# Redesigning a minibinder against a Hymenobacter DUF1842 protein

The starting design is a 71-residue minibinder that lays its first helix across the strands of its target, a DUF1842 domain-containing protein from Hymenobacter. All structures here are generated computationally, and the effects on binding are predicted from them, not measured.

Target sequence: MSTSHNVAVHVTGENLLPKLGANLQIYATQRRDGVVTSTLIAQKNYTGSIDTTYTLGTLAGMNALHTDAVSVRTLFLGCGAGGYIPPADSKLTASIIVDGKTTMSVTLDQSQKGTYVTNDLFLTGSILQELHKL

Starting design: EILHAKSASELIFRAVAMAELMEEGEEVDFEVDDPSVPDKLDAYFKSTPSEDATVTVIKDGDRARIKKTFL

Predicted starting complex, target first:
Amino acid sequence: MSTSHNVAVHVTGENLLPKLGANLQIYATQRRDGVVTSTLIAQKNYTGSIDTTYTLGTLAGMNALHTDAVSVRTLFLGCGAGGYIPPADSKLTASIIVDGKTTMSVTLDQSQKGTYVTNDLFLTGSILQELHKL
Amino acid sequence: EILHAKSASELIFRAVAMAELMEEGEEVDFEVDDPSVPDKLDAYFKSTPSEDATVTVIKDGDRARIKKTFL
Repeated sequence: MSTSHNVAVHVTGENLLPKLGANLQIYATQRRDGVVTSTLIAQKNYTGSIDTTYTLGTLAGMNALHTDAVSVRTLFLGCGAGGYIPPADSKLTASIIVDGKTTMSVTLDQSQKGTYVTNDLFLTGSILQELHKL
Repeated sequence: EILHAKSASELIFRAVAMAELMEEGEEVDFEVDDPSVPDKLDAYFKSTPSEDATVTVIKDGDRARIKKTFL
């Protein structure tokens, strides 16, 4: 018998200029019978102002042998090359919602400067990400 | 499983998520197009240490392997 969780991702965005290349990626990571796998569930691009929710459906959070995790990766794809820094009021927020409750949230904005101007540490663009184990 | 990633940042993101669910001594292999990615992945895990475990990156050409060892 397994337990199930309803999972959604709430996304808000402000002043998402086209050149930011604002992008959201959602991954499911699953452990089944000692094997861990990673799957891209969704990838979305945004401009302007956003307030939307993506329903991912039911994921399992059973026991130590059957574990799912949902993670979000927020990106400003246009900020890696050339050192472009987003405007102060440009923000992309992704929140993981499990059974109607927000469990984790990330906000990508100008304060993440180190991830915007070089790929030396994080290898590309502007990236902020979060994982939630179910 | 062999994880394929198009960029180092994608690899790091997915490897971190997989490492969170891994148990003692388990390994995951990665295959990437950019030969600099294993070094960048290793740098990430060293710069972001865990209180409970060490994640080691083992390089083999255009592939990398992560291994989890509980402290």

Along that helix, binder Ser9 hydrogen-bonds to target Arg73, and Phe13 lies against target Tyr27, Ser71, Val72 and Arg73. Binder Arg14 leans on target Tyr27 and hydrogen-bonds to Ser38. Farther along, binder Ala17, Met18 and Leu21 gather around target Thr29. Beyond the helix, binder Glu23 touches target Arg31, with which Glu26 forms a salt bridge. Elsewhere, binder Glu1 meets target Thr37, and Tyr44, in the second helix, meets target Phe122.

## 1. Positions 17, 22 and 40

Changing alanine 17 to histidine, methionine 22 to alanine and lysine 40 to threonine is predicted to diminish binding sharply. In the starting design, Ala17 rests on target Thr29, loop residue Met22 grazes target Arg31 and Val36, and Lys40, in the second helix, has no lasting contact. The mutant cannot be placed reliably on the target. A histidine ring may crowd the space by Thr29, but the combination does not isolate a cause.

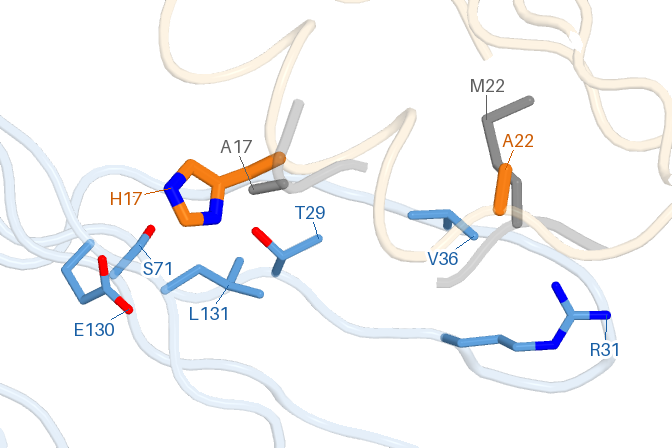
Alanine 17 to histidine and methionine 22 to alanine, overlaid on the earlier pose near target Thr29, Arg31 and Val36, with old side chains gray, new ones orange and target residues blue. In every panel, a dashed line is a polar contact in that particular model; the text follows the consensus of the predictions, so the two can differ.

## 2. Position 40

With lysine 40 changed to asparagine, the design is predicted to bind worse. Where the lysine has no steady partner, Asn40 just brushes target Thr118. The binder also shifts, bringing its Glu20 close to target Glu130. Repulsion between these acidic side chains may contribute to the loss.

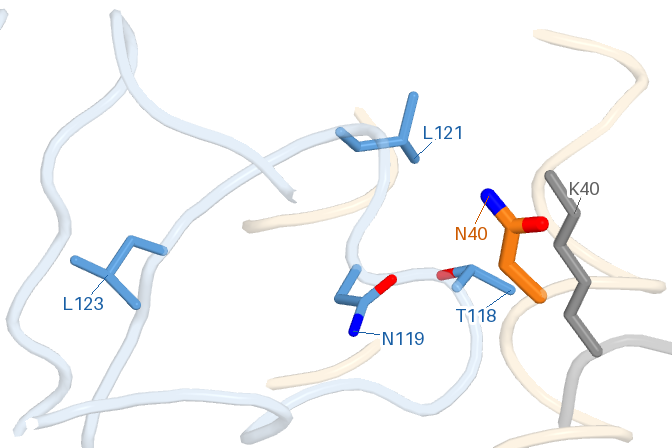
Lysine 40 to asparagine, with target Thr118, Asn119, Leu121 and Leu123.

## 3. Positions 9, 32 and 40

The combination of serine 9 to asparagine, valine 32 to leucine and lysine 40 to alanine is predicted to be very harmful. Of the original residues, only Ser9 engages the target, through its hydrogen bond to Arg73. No dependable pose emerges for the mutant. The longer asparagine might spoil that bond's geometry, though the changes in the loop and second helix could matter too.

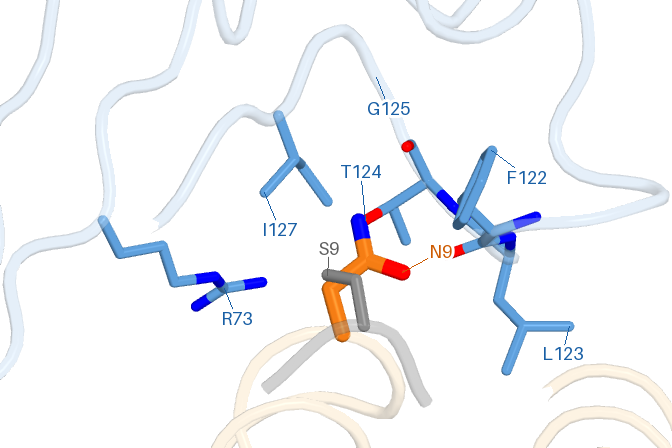
Serine 9 to asparagine, overlaid on the earlier pose near target Arg73, Phe122 and Leu123.

## 4. Positions 10, 23 and 40

This mutant changes glutamate 10 to lysine, glutamate 23 to aspartate and lysine 40 to glutamate, and is predicted to bind far worse. Binder Glu10 lightly touches target Tyr27 and Arg73, Glu23 lies against target Arg31, and Lys40 is unengaged. The mutant's placement is uncertain. A positive charge near Arg73 and a shorter reach toward Arg31 are both plausible costs, but neither is tested alone.

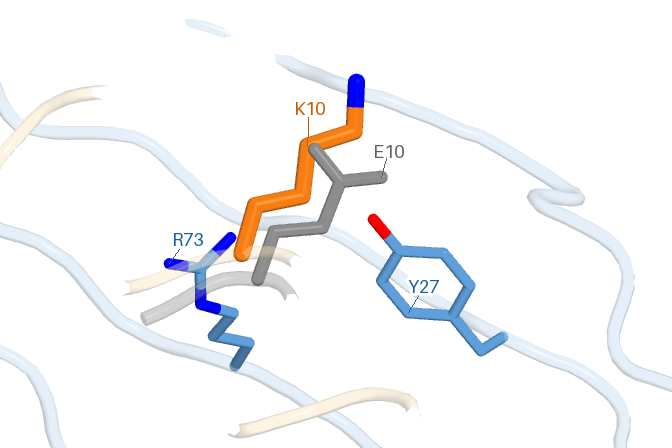
Glutamate 10 to lysine, overlaid on the earlier pose beside target Tyr27 and Arg73.

## 5. Position 40

Changing lysine 40 to tryptophan is predicted to diminish binding greatly. A flexible, charged side chain gives way to a bulky aromatic one, and no convincing complex results. Since the lysine has no steady contact to lose, the contacts do not explain the drop.

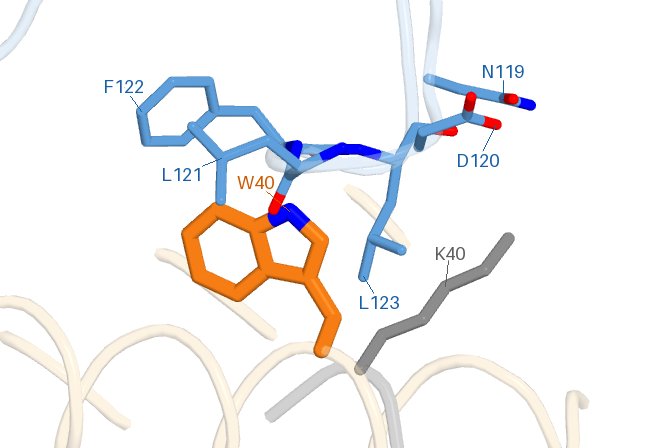
Lysine 40 to tryptophan, overlaid on the earlier pose near target Asn119 through Leu123.

## 6. Position 40

The change of lysine 40 to isoleucine is predicted to be harmful. Unlike the lysine, Ile40 settles against target Thr118, but the binder moves as well. The added contact may not repay what that movement costs elsewhere. The starting sequence is still the working design.

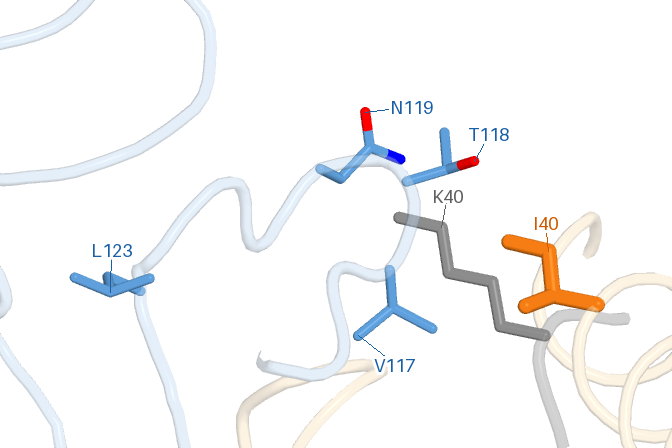
Lysine 40 to isoleucine, with target Val117, Thr118, Asn119 and Leu123.

## 7. Position 17

Changing alanine 17 to proline is predicted to boost binding. Pro17 keeps the alanine's contact with target Thr29 and also reaches target Leu131. Proline is usually risky within a helix because it lacks the backbone hydrogen needed for helical hydrogen bonding. Here its compact, nonpolar ring may fill the available space better than a methyl group. This mutant becomes the working design.

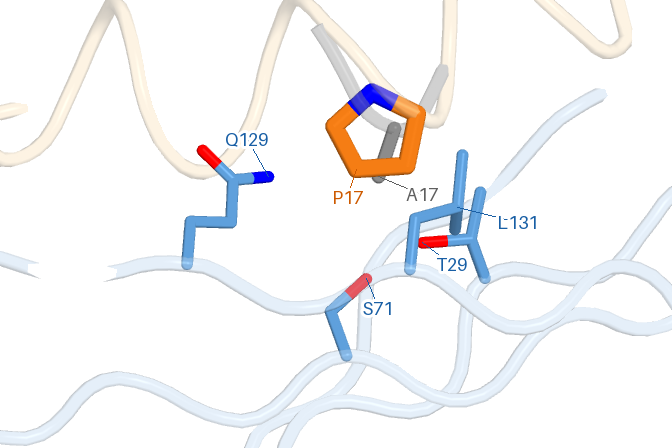
Alanine 17 to proline, with target Thr29, Ser71, Gln129 and Leu131.

## 8. Position 20

A mutant changing glutamate 20 to phenylalanine is predicted to bind worse than the working design. Glu20, in the first helix, lies against target Leu131, whereas Phe20 finds no consistent partner. The binder shifts, and its Leu21 picks up target Asp68. An aromatic ring might seem a natural match for leucine, but that pairing does not form, and the lost contact may contribute to the decline. Glu20 stays.

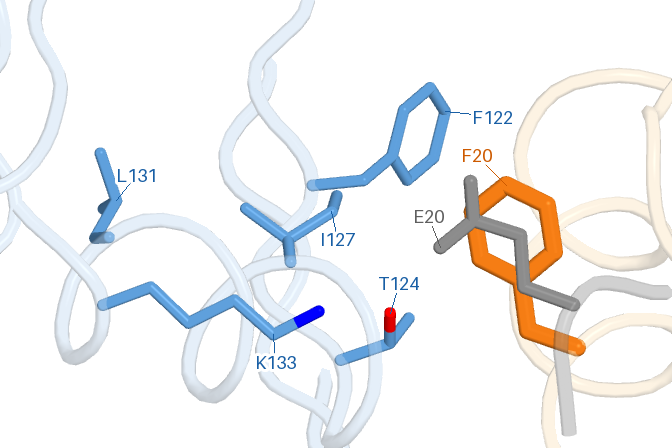
Glutamate 20 to phenylalanine, with target Phe122, Ile127, Leu131 and Lys133.

## 9. Positions 3, 7 and 13

Together, leucine 3 to valine, serine 7 to aspartate and phenylalanine 13 to valine are predicted to be helpful. The binder repositions, and Val3 loses the leucine's faint touch on target Ser38. In the loop before the first helix, Asp7 forms a salt bridge with target Arg73, where serine had no partner. Val13 retains the phenylalanine's packing against target Tyr27 and Arg73, gives up Val72 and Gln129, and gains Asp120 and Phe122. Its contact with target Ser71 becomes a backbone hydrogen bond.

The new charge pair and a smaller side chain that lets the helix resettle are both reasonable explanations, though their contributions cannot be separated. All three changes carry forward.

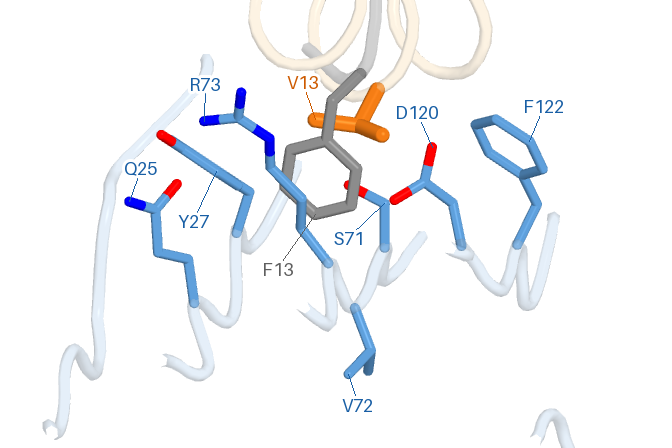
Phenylalanine 13 to valine, with target Tyr27, Ser71, Arg73, Asp120 and Phe122.

## 10. Position 70

Changing phenylalanine 70 to leucine is predicted to be harmless, leaving binding about the same. This position is in the binder's third strand, and neither side chain holds a contact with the target. Binder Glu23 gains a salt bridge to target Arg31 without an evident overall benefit. The working design keeps Phe70.

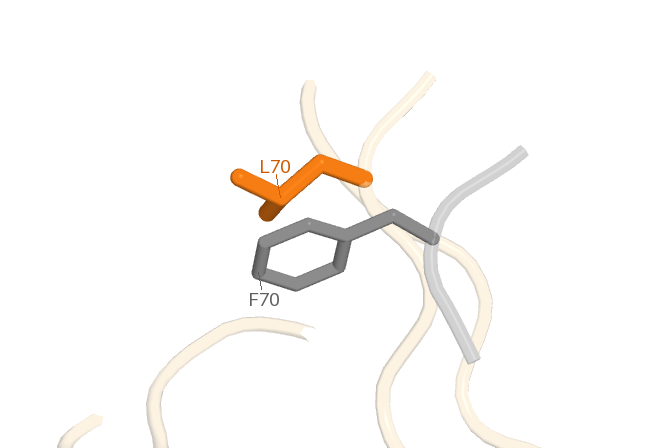
Phenylalanine 70 to leucine, with no target residue near enough to draw.

## 11. Position 14

The change of arginine 14 to glutamine is predicted to be severely harmful. Arg14 lies against target Tyr27 and Ser38, hydrogen-bonding to both the backbone and the side chain of that serine. The mutant has no trustworthy pose. Glutamine can also donate hydrogen bonds, but it is shorter and uncharged, and probably cannot span the tyrosine and serine in the same way.

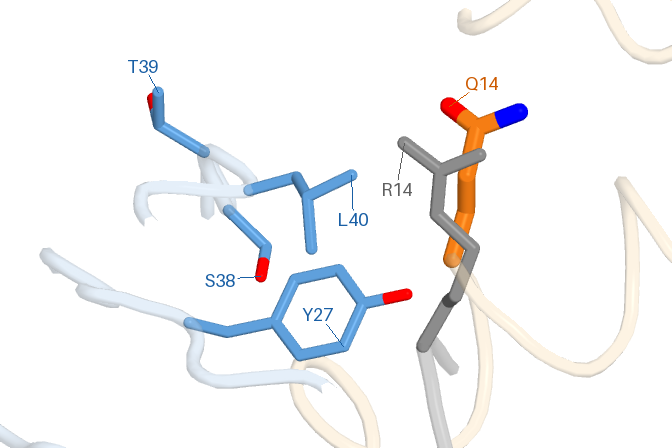
Arginine 14 to glutamine, with target Tyr27, Ser38, Thr39 and Leu40.

## 12. Position 18

With methionine 18 changed to glutamine, the design is predicted to bind much worse. Met18 nestles among target Thr29, Val36, Thr37 and Ser38, while the mutant cannot be positioned with any certainty. The two side chains are similar in length, so the loss suggests that this patch favors methionine's nonpolar character over an amide that needs hydrogen-bond partners.

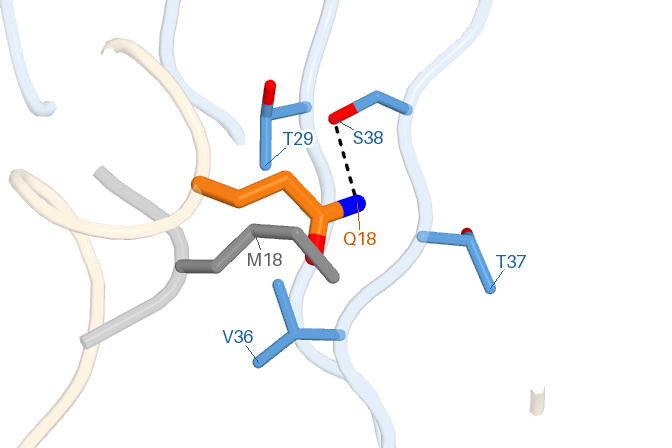
Methionine 18 to glutamine, with target Thr29, Val36, Thr37 and Ser38.

## 13. Position 21

Changing leucine 21 to glutamine is predicted to diminish binding steeply. Leu21 fits against target Thr29, Gln30, Arg31, Val36 and Thr67, and its backbone hydrogen-bonds to Arg31. No reliable arrangement is found for the mutant. Glutamine could in principle keep the backbone bond, so the likelier loss is leucine's hydrophobic packing. The working design retains Arg14, Met18 and Leu21.

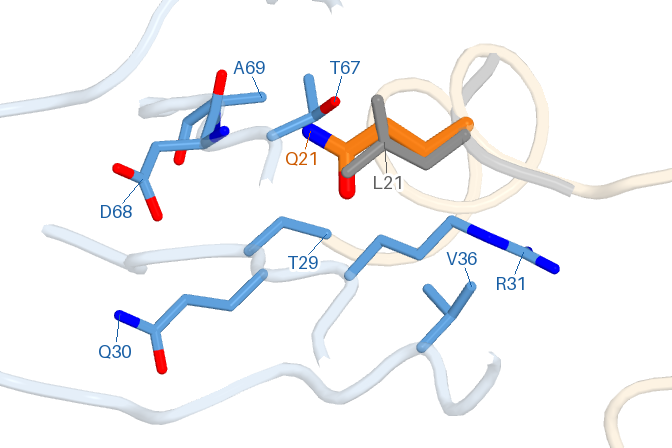
Leucine 21 to glutamine, overlaid on the earlier pose near target Thr29, Gln30, Arg31, Val36 and Thr67.

## 14. Position 40

Made in the current working design, the change of lysine 40 to asparagine is predicted to boost binding. Neither residue keeps a contact with the target, so the contacts offer no explanation. The same change is unfavorable in mutant 2, before positions 3, 7, 13 and 17 are altered, which suggests that its effect depends on the surrounding sequence and pose. Asn40 joins the working design.

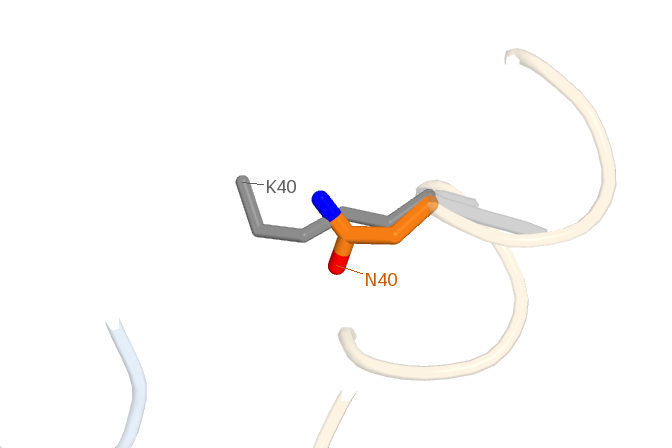
Lysine 40 to asparagine, with the old binder overlaid on the new pose and no target residue near enough to draw.

## 15. Position 62

A mutant changing aspartate 62 to lysine is predicted to bind far worse. Asp62 sits in a binder loop without a stable target contact, yet the mutant yields no credible complex. Reversing the charge might disturb the binder's own fold or electrostatics, but the contacts leave the cause open. Asp62 stays.

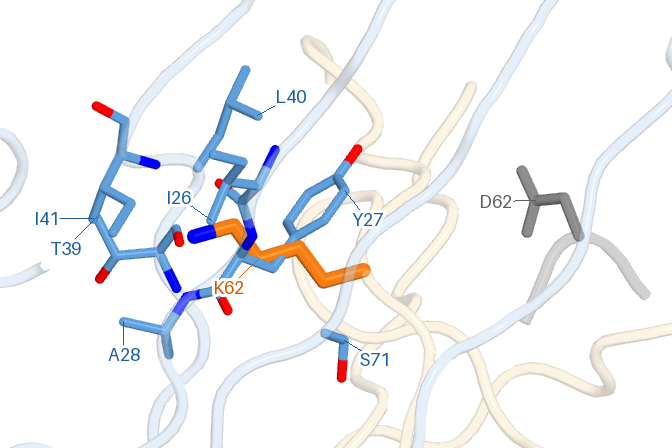
Aspartate 62 to lysine, overlaid on the earlier pose with target Tyr27, Thr39, Leu40 and Ser71.

## 16. Positions 3, 9 and 44

Changing valine 3 to serine, serine 9 to glutamine and tyrosine 44 to glutamine is predicted to be highly harmful. In the working design, Val3 skims target Ser38, Ser9 hydrogen-bonds to target Arg73, and Tyr44 no longer has a regular partner. The mutant's pose is unresolved, and it is set aside. As in mutant 3, a longer amide replaces Ser9, hinting that the small hydroxyl fits better, although both mutants carry other changes.

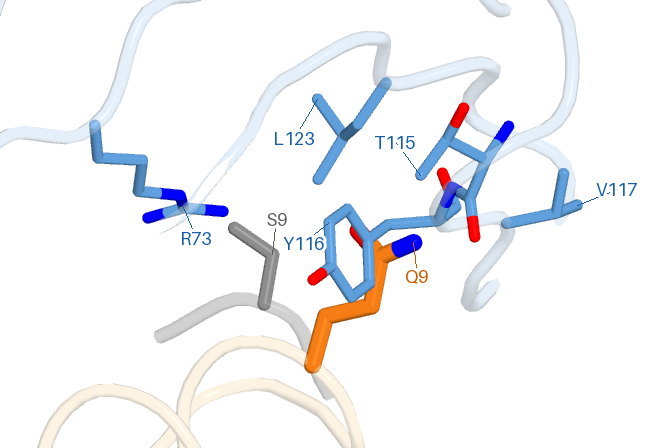
Serine 9 to glutamine, overlaid on the earlier pose near target Arg73, Tyr116 and Val117.

## 17. Position 24

The change of glutamate 24 to aspartate is predicted to diminish binding drastically. Glu24 has no persistent target contact, and aspartate preserves its charge, yet the mutant finds no well-defined place on the target. The contacts do not account for this. One possibility is an altered loop shape between binder Glu23 and Glu26, near target Arg31. Glu24 is kept.

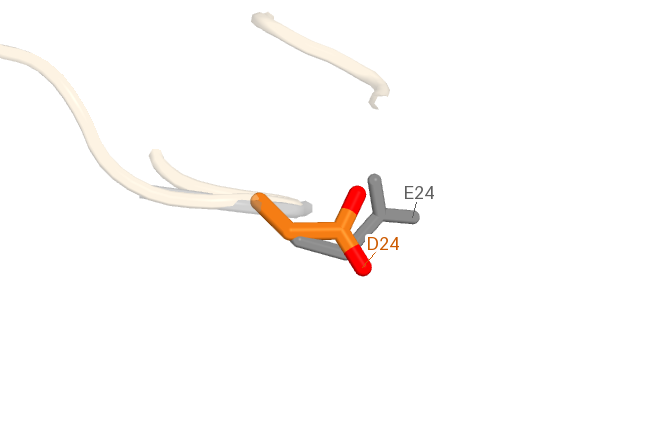
Glutamate 24 to aspartate, overlaid on the earlier pose with no target residue near enough to draw.

## The resulting design and what the target favors

The best design is mutant 14, which is predicted to bind far better than the start and has a confidently modelled interface. It carries leucine 3 to valine, serine 7 to aspartate, phenylalanine 13 to valine, alanine 17 to proline and lysine 40 to asparagine.

Final design: EIVHAKDASELIVRAVPMAELMEEGEEVDFEVDDPSVPDNLDAYFKSTPSEDATVTVIKDGDRARIKKTFL

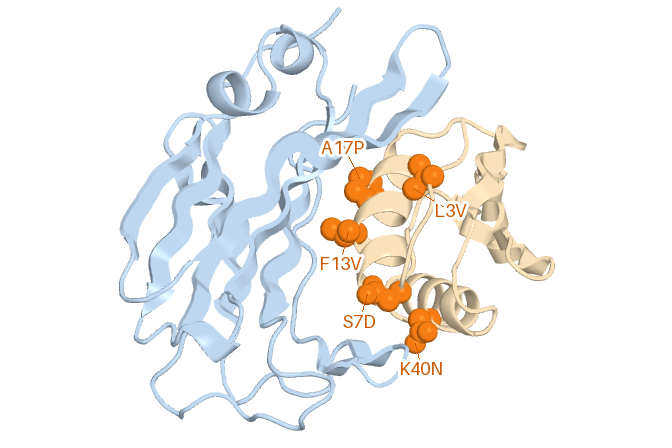
The whole final complex, with the target pale blue, the binder pale orange and side chains that differ from the start as orange spheres.

The predictions favor a helix that presents a largely nonpolar face to the target's strands. Binder Met18 and Leu21 supply hydrophobic packing around target Thr29 and Val36, while binder Arg14 provides a long hydrogen-bond donor that lies on target Tyr27 and reaches Ser38. Compact side chains suit the neighboring positions: proline at 17 against target Thr29, and valine at 13 against target Tyr27 and Arg73, although the valine is tested only in combination.

At either end of this face, the favored design meets a target arginine with acidic or polar groups. Binder Asp7 and Ser9 engage Arg73, and binder Glu23 and Glu26 engage Arg31, though no mutant isolates their individual worth.

The predictions disfavor glutamine at 14, 18 or 21 and phenylalanine at 20, and more tentatively histidine at 17, longer amides at 9 and lysine at 10. Positions outside the interface also need care. Aspartate at 24 and lysine at 62 fare very poorly, tryptophan and isoleucine at 40 both set the starting design back, and asparagine at 40 is favored only once the changes in and before the first helix are in place.